The target is a TauD/TfdA-like domain-containing protein.

Target sequence: MTSGPEEGKAMPQVDAPAVYDLDPGELQEIEELLDDIAHDTFTAGAADPGGEAFYREGKELTTRLPAGLRRFLYTFRTEEPAAAAIVRGLPVDDAAIGPTPAHWRAAAASPAGRREEAYLALVGLALGEPFTWSTLQQGRMIQNVLPIAGEEAEQNGHGQVTLEWHTEDGFHPYRCDHLLLMGMRNHDAIGTTLASVRDVRLSAQDRAILAEKRFHILPDDEHLRQSAALDPHHPGLARMRRMRDEPEPVAVLFGAQDSPYLRIDPVYMRCLPGDTAAEPALKNLTGELDRAQQTVAVHPGEILLIDNYRAVHGRQSFTARYDGTDRWLKKITVTADLRRSRDQRAHAASRVIL

Starting binder: LEDVEVTQEEYDEIIEELEELMEDDPDAYEAFREILEEVESQDLSPQEKLAAILELFSQNVGEYPAFNKWMEFVYDAIDKIKRRNQ

Predicted starting complex, target first:
């Protein structure tokens, strides 16, 4: 009796990232656009993609992105051909962006990397509506992902330990539809981990349980810490406390029954009290996510797009150097519909959820 | 950062409060004292001194992780000054 690797080696049915490689003409169009933005006399403050004002003026500029790229982004959002995508080809001048900042506060205060931020912001605007949280990185539209000394064990973008599977902001009903991660520096090729709900194989019983509202997903520690540390009277603090103290039950699988979406954050979630049947279903799901893991190193100038309803993500463990050479990504979150969050925004034009 | 107007009185208060935060980490405090001595020896405005301190904190966080908390304090203090100047 023999079960050789070739006989047991069915092609993995992996929902691999869709790839878009900029051709030289497209690259030239993008570089000319970024040059014009750098020399544009934007209204004061509007040239900073970390601020909301950029997005009022930047929407028209998306028509200058290559038509092929715009079609790719539209198809990715509307036809869901893959749970993730990667756009490649923009060069990043390692010297021009300066050393990896020691803290996101330092990154936010620096003009280095604004060209790359503008590219990320425009891709986000072409995909949907960029937005941010008042409870993260002071409400900046572009967030920095980089190791912070002393935070090595944190389950966020600033730690060194394996960042476990999660839906981005999975606790929040207005979580993004898409997460975009752009590489600034990644000399060690440290991987972002991905797992697609399409690759998950579960029994009918487990699927039925996961589709029922039998779970709590709680606010993560970073949202709680930043909201409390900046302003005890922060407008959204009461809502954050209510989500922590009186969470509403949610379903992990939702949408179409035969092709569901996924919402999970195992580090910050629990089954409802006394629900003994739900725990094995959640465990079986996380086991399937582990089995279906893919790893993507986001290199300088690449944008990894994650469908936040269809893939969970994390990051490989690594050893930070804290010497200006560490892995550095920039992040933007995108909604298909700003109106969903209207009750938690100061006004209709705001892109900041309070 | 360097375009935020900081008075000498505001700078002195920031440094005093910063030193109070450091009582629990004597090795990092001594490293900070060396940084402060170097920055104070230069002909810099108060805001330029804060920017220099932040840069030197950044360069040394690998050895002194406490500098991250102290950088956050300095940035918070600068944010308060910016709000008053607006």
């Amino acid at each position: 009796m023999t079960s050789g690797p070739e006989e047991g080696k069915a092609m993995p049915q992996v929902d691999a990232p869709a790839v878009y490689d900029l051709d030289p003409g497209e690259l030239q169009e993008i570089e000319e656009l970024l040059d014009d933005i750098a020399h544009d006399t934007f209204t004061a403050g509007a040239a900073d993609p970390g601020g909301e004002a950029f997005y009022r003026e930047g929407k028209e500029l998306t028509t200058r992105l290559p038509a092929g790229l715009r079609r790719f982004l539209y198809t990715f959002r509307t036809e869901e051909p893959a749970a993730a995508a990667i756009v490649r080809g923009l060069p990043v001048d390692d010297a021009a962006i300066g050393p990896t900042p020691a803290h996101w506060r330092a990154a936010a205060a620096s003009p280095a990397g604004r060209r790359e931020e503008a590219y990320l912001a425009l891709v986000g605007l072409a995909l949907g509506e960029p937005f941010t949280w008042s409870t993260l990185q002071q409400g900046r539209m572009i967030q920095n992902v980089l190791p912070i000394a002393g935070e090595e064990a944190e389950q966020n973008g600033h730690g060194q330990v394996t960042l476990e599977w999660h839906t981005e902001d999975g606790f929040h009903p207005y979580r993004c539809d898409h997460l975009l991660l752009m590489g600034m520096r990644n000399h060690d090729a440290i991987g972002t981990t991905l797992a697609s709900v399409r690759d998950v194989r579960l029994s009918a019983q487990d699927r039925a349980i996961l589709a029922e509202k039998r779970f709590h997903i709680l606010p993560d520690d970073e949202h709680l810490r930043q909201s409390a540390a900046l302003d005890p009277h922060h407008p959204g603090l009461a809502r954050m406390r209510r989500m922590r103290d009186e969470p509403e039950p949610v379903a992990v699988l939702f949408g179409a029954q035969d092709s569901p979406y996924l919402r999970i954050d195992p580090v910050y979630m629990r089954c409802l009290p006394g629900d003994t049947a739900a725990e094995p279903a959640l465990k079986n799901l996380t086991g399937e996510l582990d089995r279906a893991q893919q790893t993507v190193a986001v290199h300088p100038g690449e944008i990894l797009l994650i469908d936040n309803y269809r893939a969970v993500h994390g990051r490989q463990s690594f050893t930070a150097r804290y010497d200006g050479t560490d892995r550095w990504l920039k992040k933007i979150t995108v909604t298909a519909d700003l109106r969903r969050s209207r009750d938690q925004r100061a006004h209709a034009a705001s892109r900041v959820i309070l | 950062l360097e375009d935020v107007e900081v008075t000498q009185e505001e700078y002195d208060e920031i440094i005093e409060e910063l030193e109070e935060l450091m009582e629990d980490d004597p090795d990092a405090y001594e490293a900070f004292r060396e940084i402060l001595e170097e920055v104070e020896s230069q002909d810099l405005s108060p805001q330029e001194k804060l920017a220099a301190i932040l840069e030197l904190f950044s360069q040394n966080v690998g050895e002194y992780p406490a500098f991250n908390k102290w950088m956050e304090f300095v940035y918070d203090a600068i944010d308060k000054i910016k709000r008053r100047n607006q």

Every structure and outcome here is a computed prediction, and none comes from the lab.

Problem: The starting binder is our first working design. On its helix 4, Y75 rests against the target's R105 and A106, while D79 forms a salt bridge with R105 and a hydrogen bond to Q138. Would Y to D at position 75 and D to N at position 79 change binding?

Solution: Yes, predicted binding is far weaker, with no reliable placement on the target. Losing both an aromatic surface and a salt bridge probably costs too much.

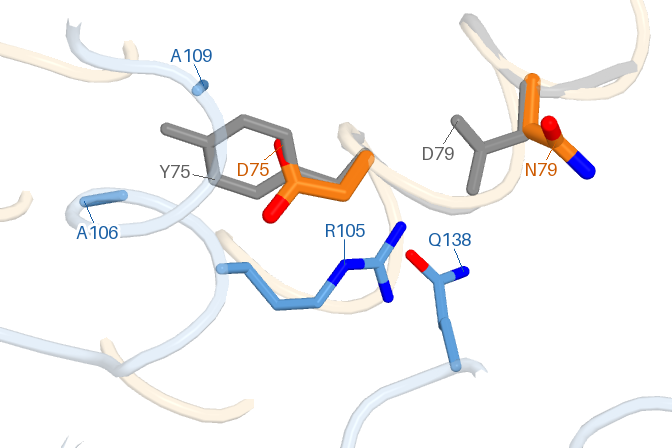
Y to D at 75 and D to N at 79, overlaid on the earlier pose by target R105 and Q138, with old side chains gray, new ones orange and the target blue. In every panel, a dashed line is a polar contact in that particular model; the discussion ignores those that don't recur across predictions.

Problem: Binder M71 grazes the target's A102 and H103. Does M to S at position 71, with D to N at position 79, strengthen binding?

Solution: No, predicted binding drops sharply and the pose becomes uncertain. Asparagine can hydrogen bond but has no charge to offer R105. Shrinking M71 may also contribute.

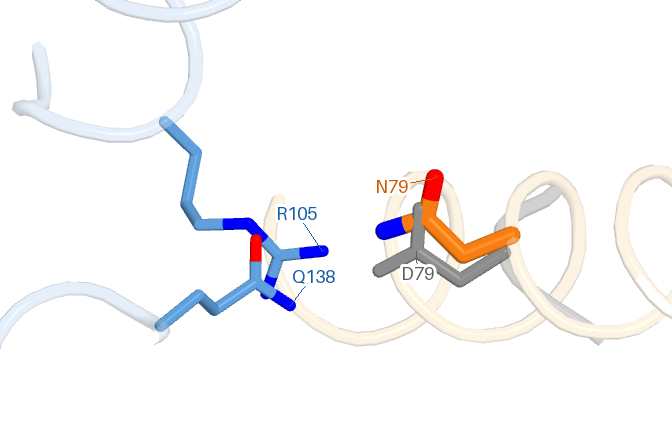
D to N at 79, overlaid on the earlier pose near target R105 and Q138.

Problem: Do Y to H at position 75 and D to L at position 79, both facing the target's R105, undermine the working design?

Solution: Yes, severely: no convincing complex is predicted. Histidine offers a smaller, more polar ring, and leucine can form neither the salt bridge nor the hydrogen bond. Either could be responsible.

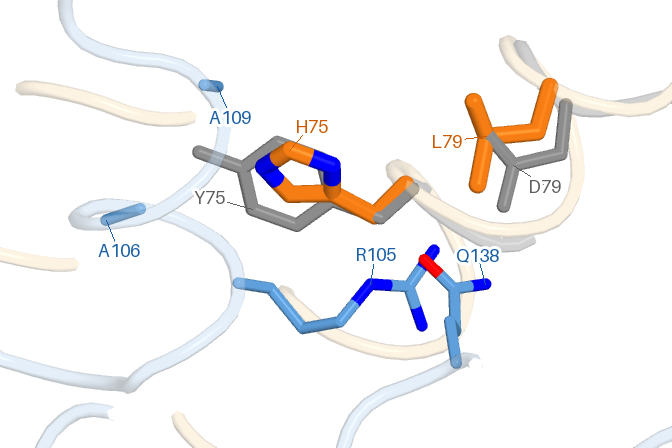
Y to H at 75 and D to L at 79, overlaid on the earlier pose near target R105, A106 and Q138.

Problem: Binder G62, in helix 3, brushes the target's Y322. Binder N68, in helix 4, touches H103 and I148 and hydrogen bonds to A149's backbone. Is there any benefit from G to W at position 62 and N to W at position 68?

Solution: None. The pair is a large predicted liability, with no dependable pose. Two bulky rings may not fit where small residues approach the target closely.

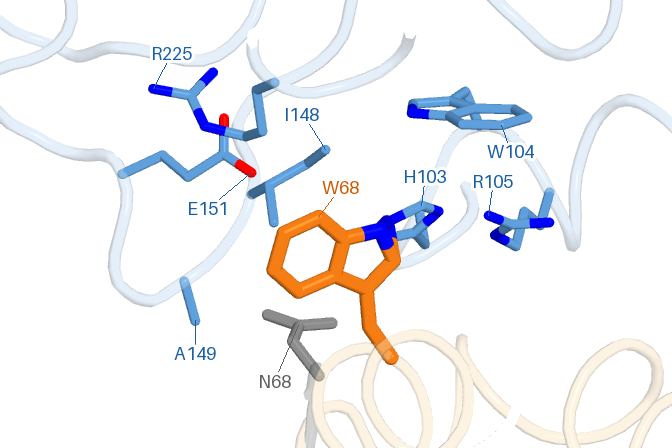
N to W at 68, near target H103, I148 and A149.

Problem: Binder P65, at the start of helix 4, leans on the target's A149. Are P to N at position 65 and M to F at position 71 positive, negative or null for affinity?

Solution: Strongly negative, most likely, and the binder finds no settled position. Proline's rigid ring may both start the helix and suit the small alanine, though phenylalanine could also crowd the interface.

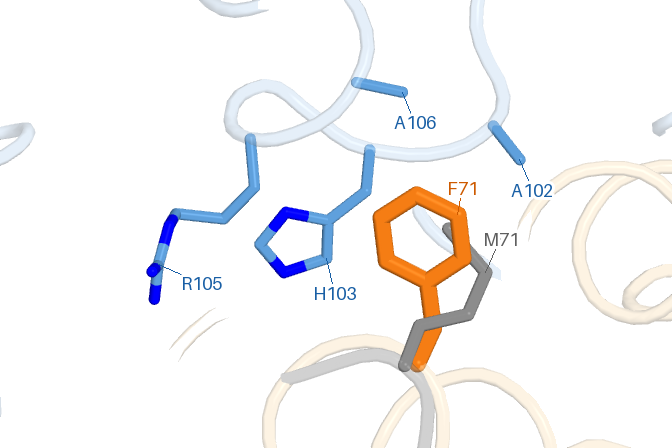
M to F at 71, overlaid on the earlier pose near target A102 and H103.

Problem: Binder E72 lies against the target's H103 and hydrogen bonds to it, close to the like-charged E151. What would you expect from P to K at position 65 and E to R at position 72?

Solution: Expect much weaker binding, with no trustworthy pose. Arginine could complement E151, but any gain seems outweighed by disturbing the H103 bond, losing the proline, or both.

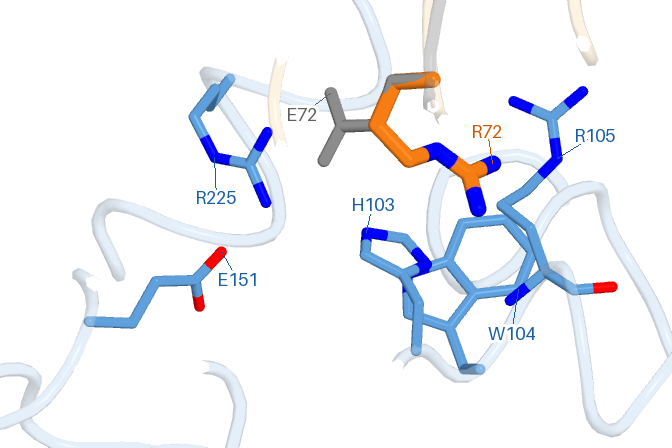
E to R at 72, overlaid on the earlier pose near target H103, R105 and E151.

Problem: Binder D76 makes a second salt bridge to the target's R105. Would P to M at position 65 and D to E at position 76 alter binding?

Solution: Yes, it is predicted to be far weaker, and the placement is unclear. Glutamate keeps the charge, so suspicion falls on its extra length or, once more, the missing proline.

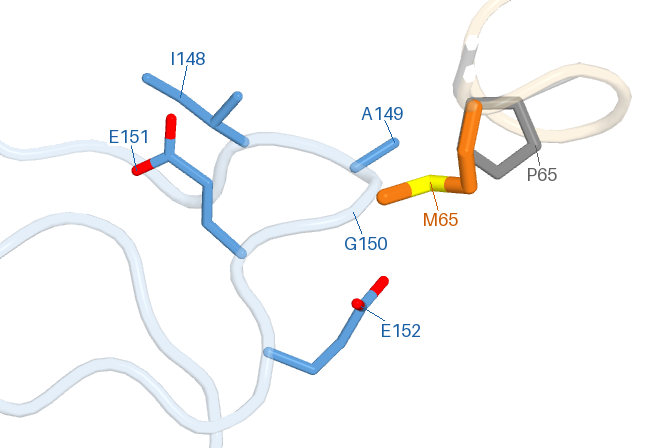
P to M at 65, overlaid on the earlier pose near target I148 and A149.

Problem: Do Y to D at position 75 and D to W at position 76, neighbors that both contact the target's R105, bring stronger binding?

Solution: No, modelled binding weakens greatly and no clear pose emerges. An acid and a ring remain, but in exchanged places, suggesting that their exact positions matter.

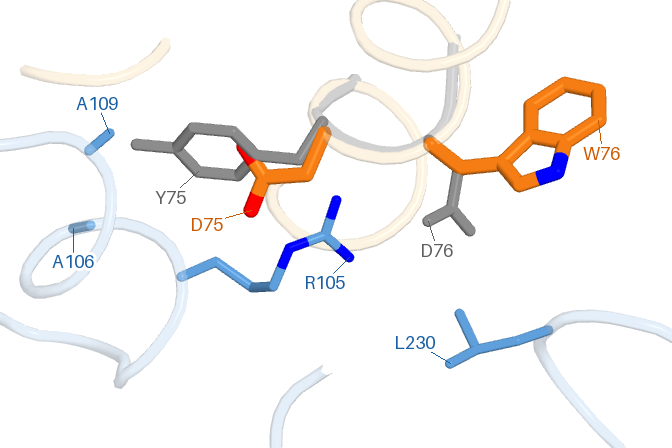
Y to D at 75 and D to W at 76, overlaid on the earlier pose near target R105 and A106.

Problem: In binder helix 3, S58 only skims the target's A102, as G62 does Y322. Do S to T at position 58 and G to N at position 62 undermine the working design?

Solution: Yes, the predicted loss is large, with no reliable complex. Such light contacts explain little, although both replacements tried for G62 add bulk where there may be no room.

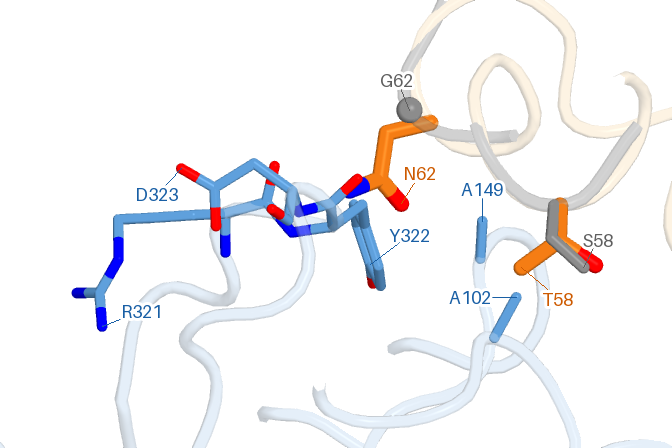
S to T at 58 and G to N at 62, overlaid on the earlier pose near target A102 and Y322.

Problem: Binder R33, in helix 2, and E63, in helix 3, have no lasting contact with the target. Is there any benefit from R to E at position 33 and E to K at position 63?

Solution: None. Predicted binding is weaker, so the starting binder remains the working design. Neither new residue engages the target, leaving the loss unexplained by contacts.

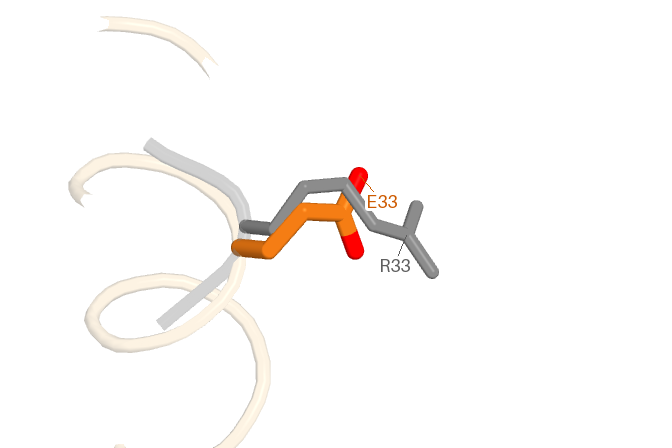
R to E at 33, with no target residue close enough to draw.

Problem: Binder S58 skims the target's A102, while K80, in helix 4, makes no regular contact. How would you rate S to Q at position 58 and K to L at position 80 for affinity?

Solution: Positive, most likely, and both edits enter the working design. Q58 presses against A102 and hydrogen bonds to its backbone, while L80 stays clear of the target. Glutamine's longer reach is a plausible reason, though leucine could help by stabilizing its helix.

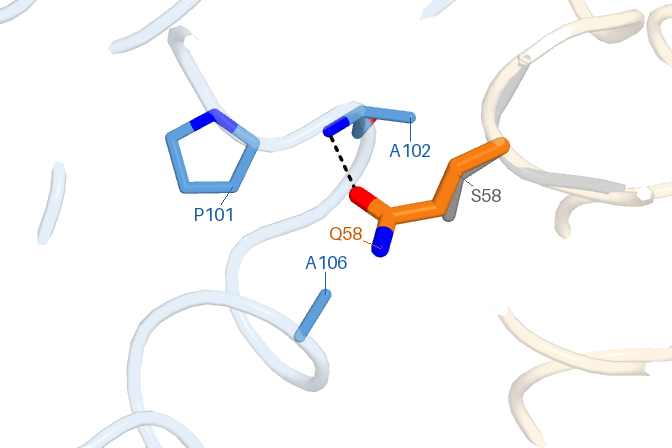
S to Q at 58, near target P101, A102 and A106.

Problem: Binder N68 touches the target's H103, I148 and A149, and Y75 now lies against R105, A106 and A109. What would you expect from N to T at position 68 and Y to F at position 75?

Solution: Expect stronger binding, probably, and both edits are kept. T68 leaves H103 but retains I148 and the bond to A149's backbone. F75 leaves A109 but still covers R105 and A106, with its backbone hydrogen bond to R105 intact. Binder M71 also settles against A102. The smaller side chains may seat the helix better, and tyrosine's hydroxyl appears dispensable.

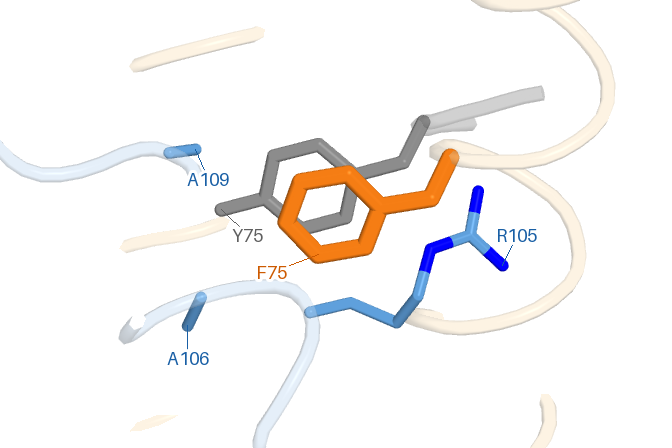
Y to F at 75, near target R105, A106 and A109.

Problem: Neither E63 nor helix 4's F67 on the binder consistently touches the target. Would E to K at position 63 and F to M at position 67 change binding?

Solution: Yes, predicted binding is stronger, and both edits join the working design. Neither makes steady contact, but binder V61 shifts from the target's A102 to A149, and M71 eases off A102. The effect may be indirect, through the binder's own packing. K63 appeared earlier in a weaker pair, so it cannot simply take the credit.

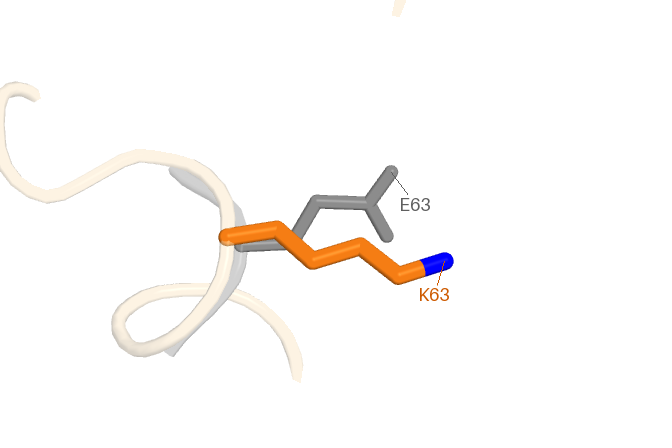
E to K at 63, with no target residue close enough to draw.

Problem: Binder E2, in the opening loop, sits off the interface, as does R33. Do E to S at position 2 and R to E at position 33 strengthen binding?

Solution: No, predicted binding roughly matches the working design, which stays as it is. Neither replacement engages the target, which probably explains the indifference.

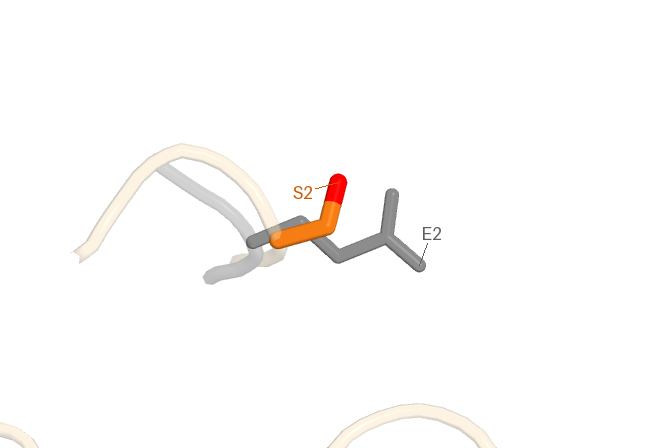
E to S at 2, with no target residue close enough to draw.

Problem: Binder Q58 and T68 hydrogen bond to the target's backbone at A102 and A149, and nestle against A102 and I148, respectively. Do Q to N at position 58 and T to V at position 68 undermine the working design?

Solution: Yes, predicted binding weakens, and the edits are dropped. The shorter N58 keeps its bond but loses the snug fit. V68, lacking a hydroxyl, loses the A149 bond and only grazes the target. Binder V61 and P65 also leave A149. V61's return to A102 and a new backbone bond from binder G62 to target Y322 apparently cannot compensate.

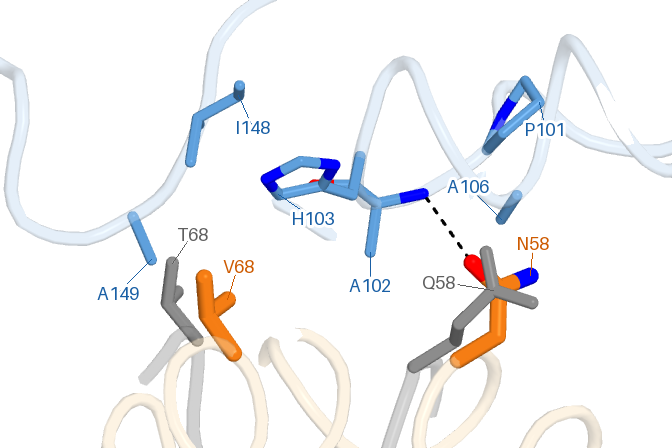
Q to N at 58 and T to V at 68, near target A102, I148 and A149.

Problem: Binder M22, in helix 1, lacks steady target contact, like R33. Is there any benefit from M to A at position 22 and R to E at position 33?

Solution: Little benefit or harm is predicted, so the working design stands. Both new residues stay off the interface. Binder T68 loses its contact with the target's I148, seemingly at little cost.

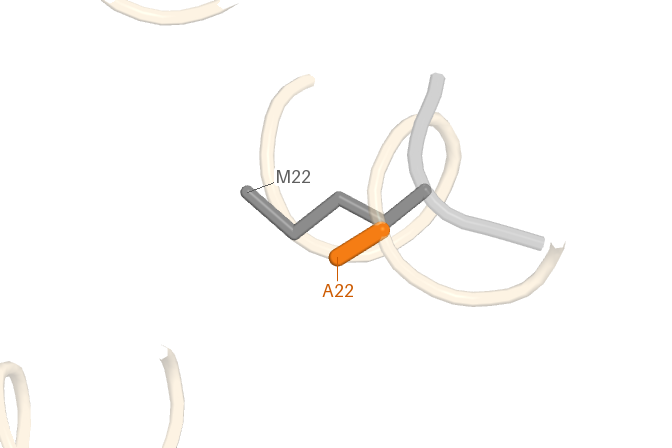
M to A at 22, with no target residue close enough to draw.

Problem: Binder M71 lightly touches the target's A102 and H103, and F75 covers R105 and A106. Are M to Y at position 71 and F to E at position 75 positive, negative or null for affinity?

Solution: Strongly negative, most likely, with no credible pose, and neither edit is kept. Glutamate might attract R105, but it probably cannot replace a ring lying along that arginine's nonpolar stem and the neighboring alanine. Tyrosine may also fit poorly at 71.

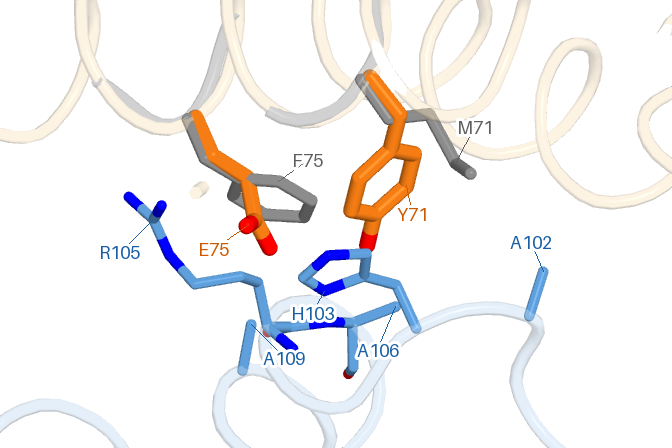
M to Y at 71 and F to E at 75, overlaid on the earlier pose near target H103, R105 and A106.

The best design comes from step 13 and carries Q58, K63, M67, T68, F75 and L80. It is predicted to bind far better than the start, with a confidently modelled interface.

Final binder: LEDVEVTQEEYDEIIEELEELMEDDPDAYEAFREILEEVESQDLSPQEKLAAILELFQQNVGKYPAMTKWMEFVFDAIDLIKRRNQ

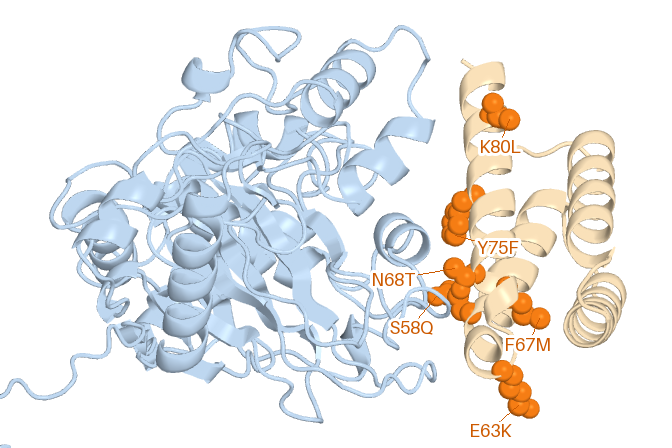
The final complex, with the target pale blue, the binder pale orange and the changed side chains as orange spheres.

The predictions favor a binder that meets the target's R105 with a large aromatic ring at position 75 and aspartates at 76 and 79, the latter also bonding to Q138. Binder E72 holds the target's H103 despite the nearby E151. The target's exposed loop backbone suits polar side chains of the right length: glutamine at binder position 58 for A102, and threonine at 68 for A149. Compact, nonpolar V61 and P65 complete the fit around A149.

The predictions disfavor acids or histidine at binder position 75, removing the charges at 76 or 79, reversing the one at 72, enlarging G62, replacing P65 or M71, and putting tryptophan or valine at 68. Every edit came in a pair, so these single-position preferences remain inferences.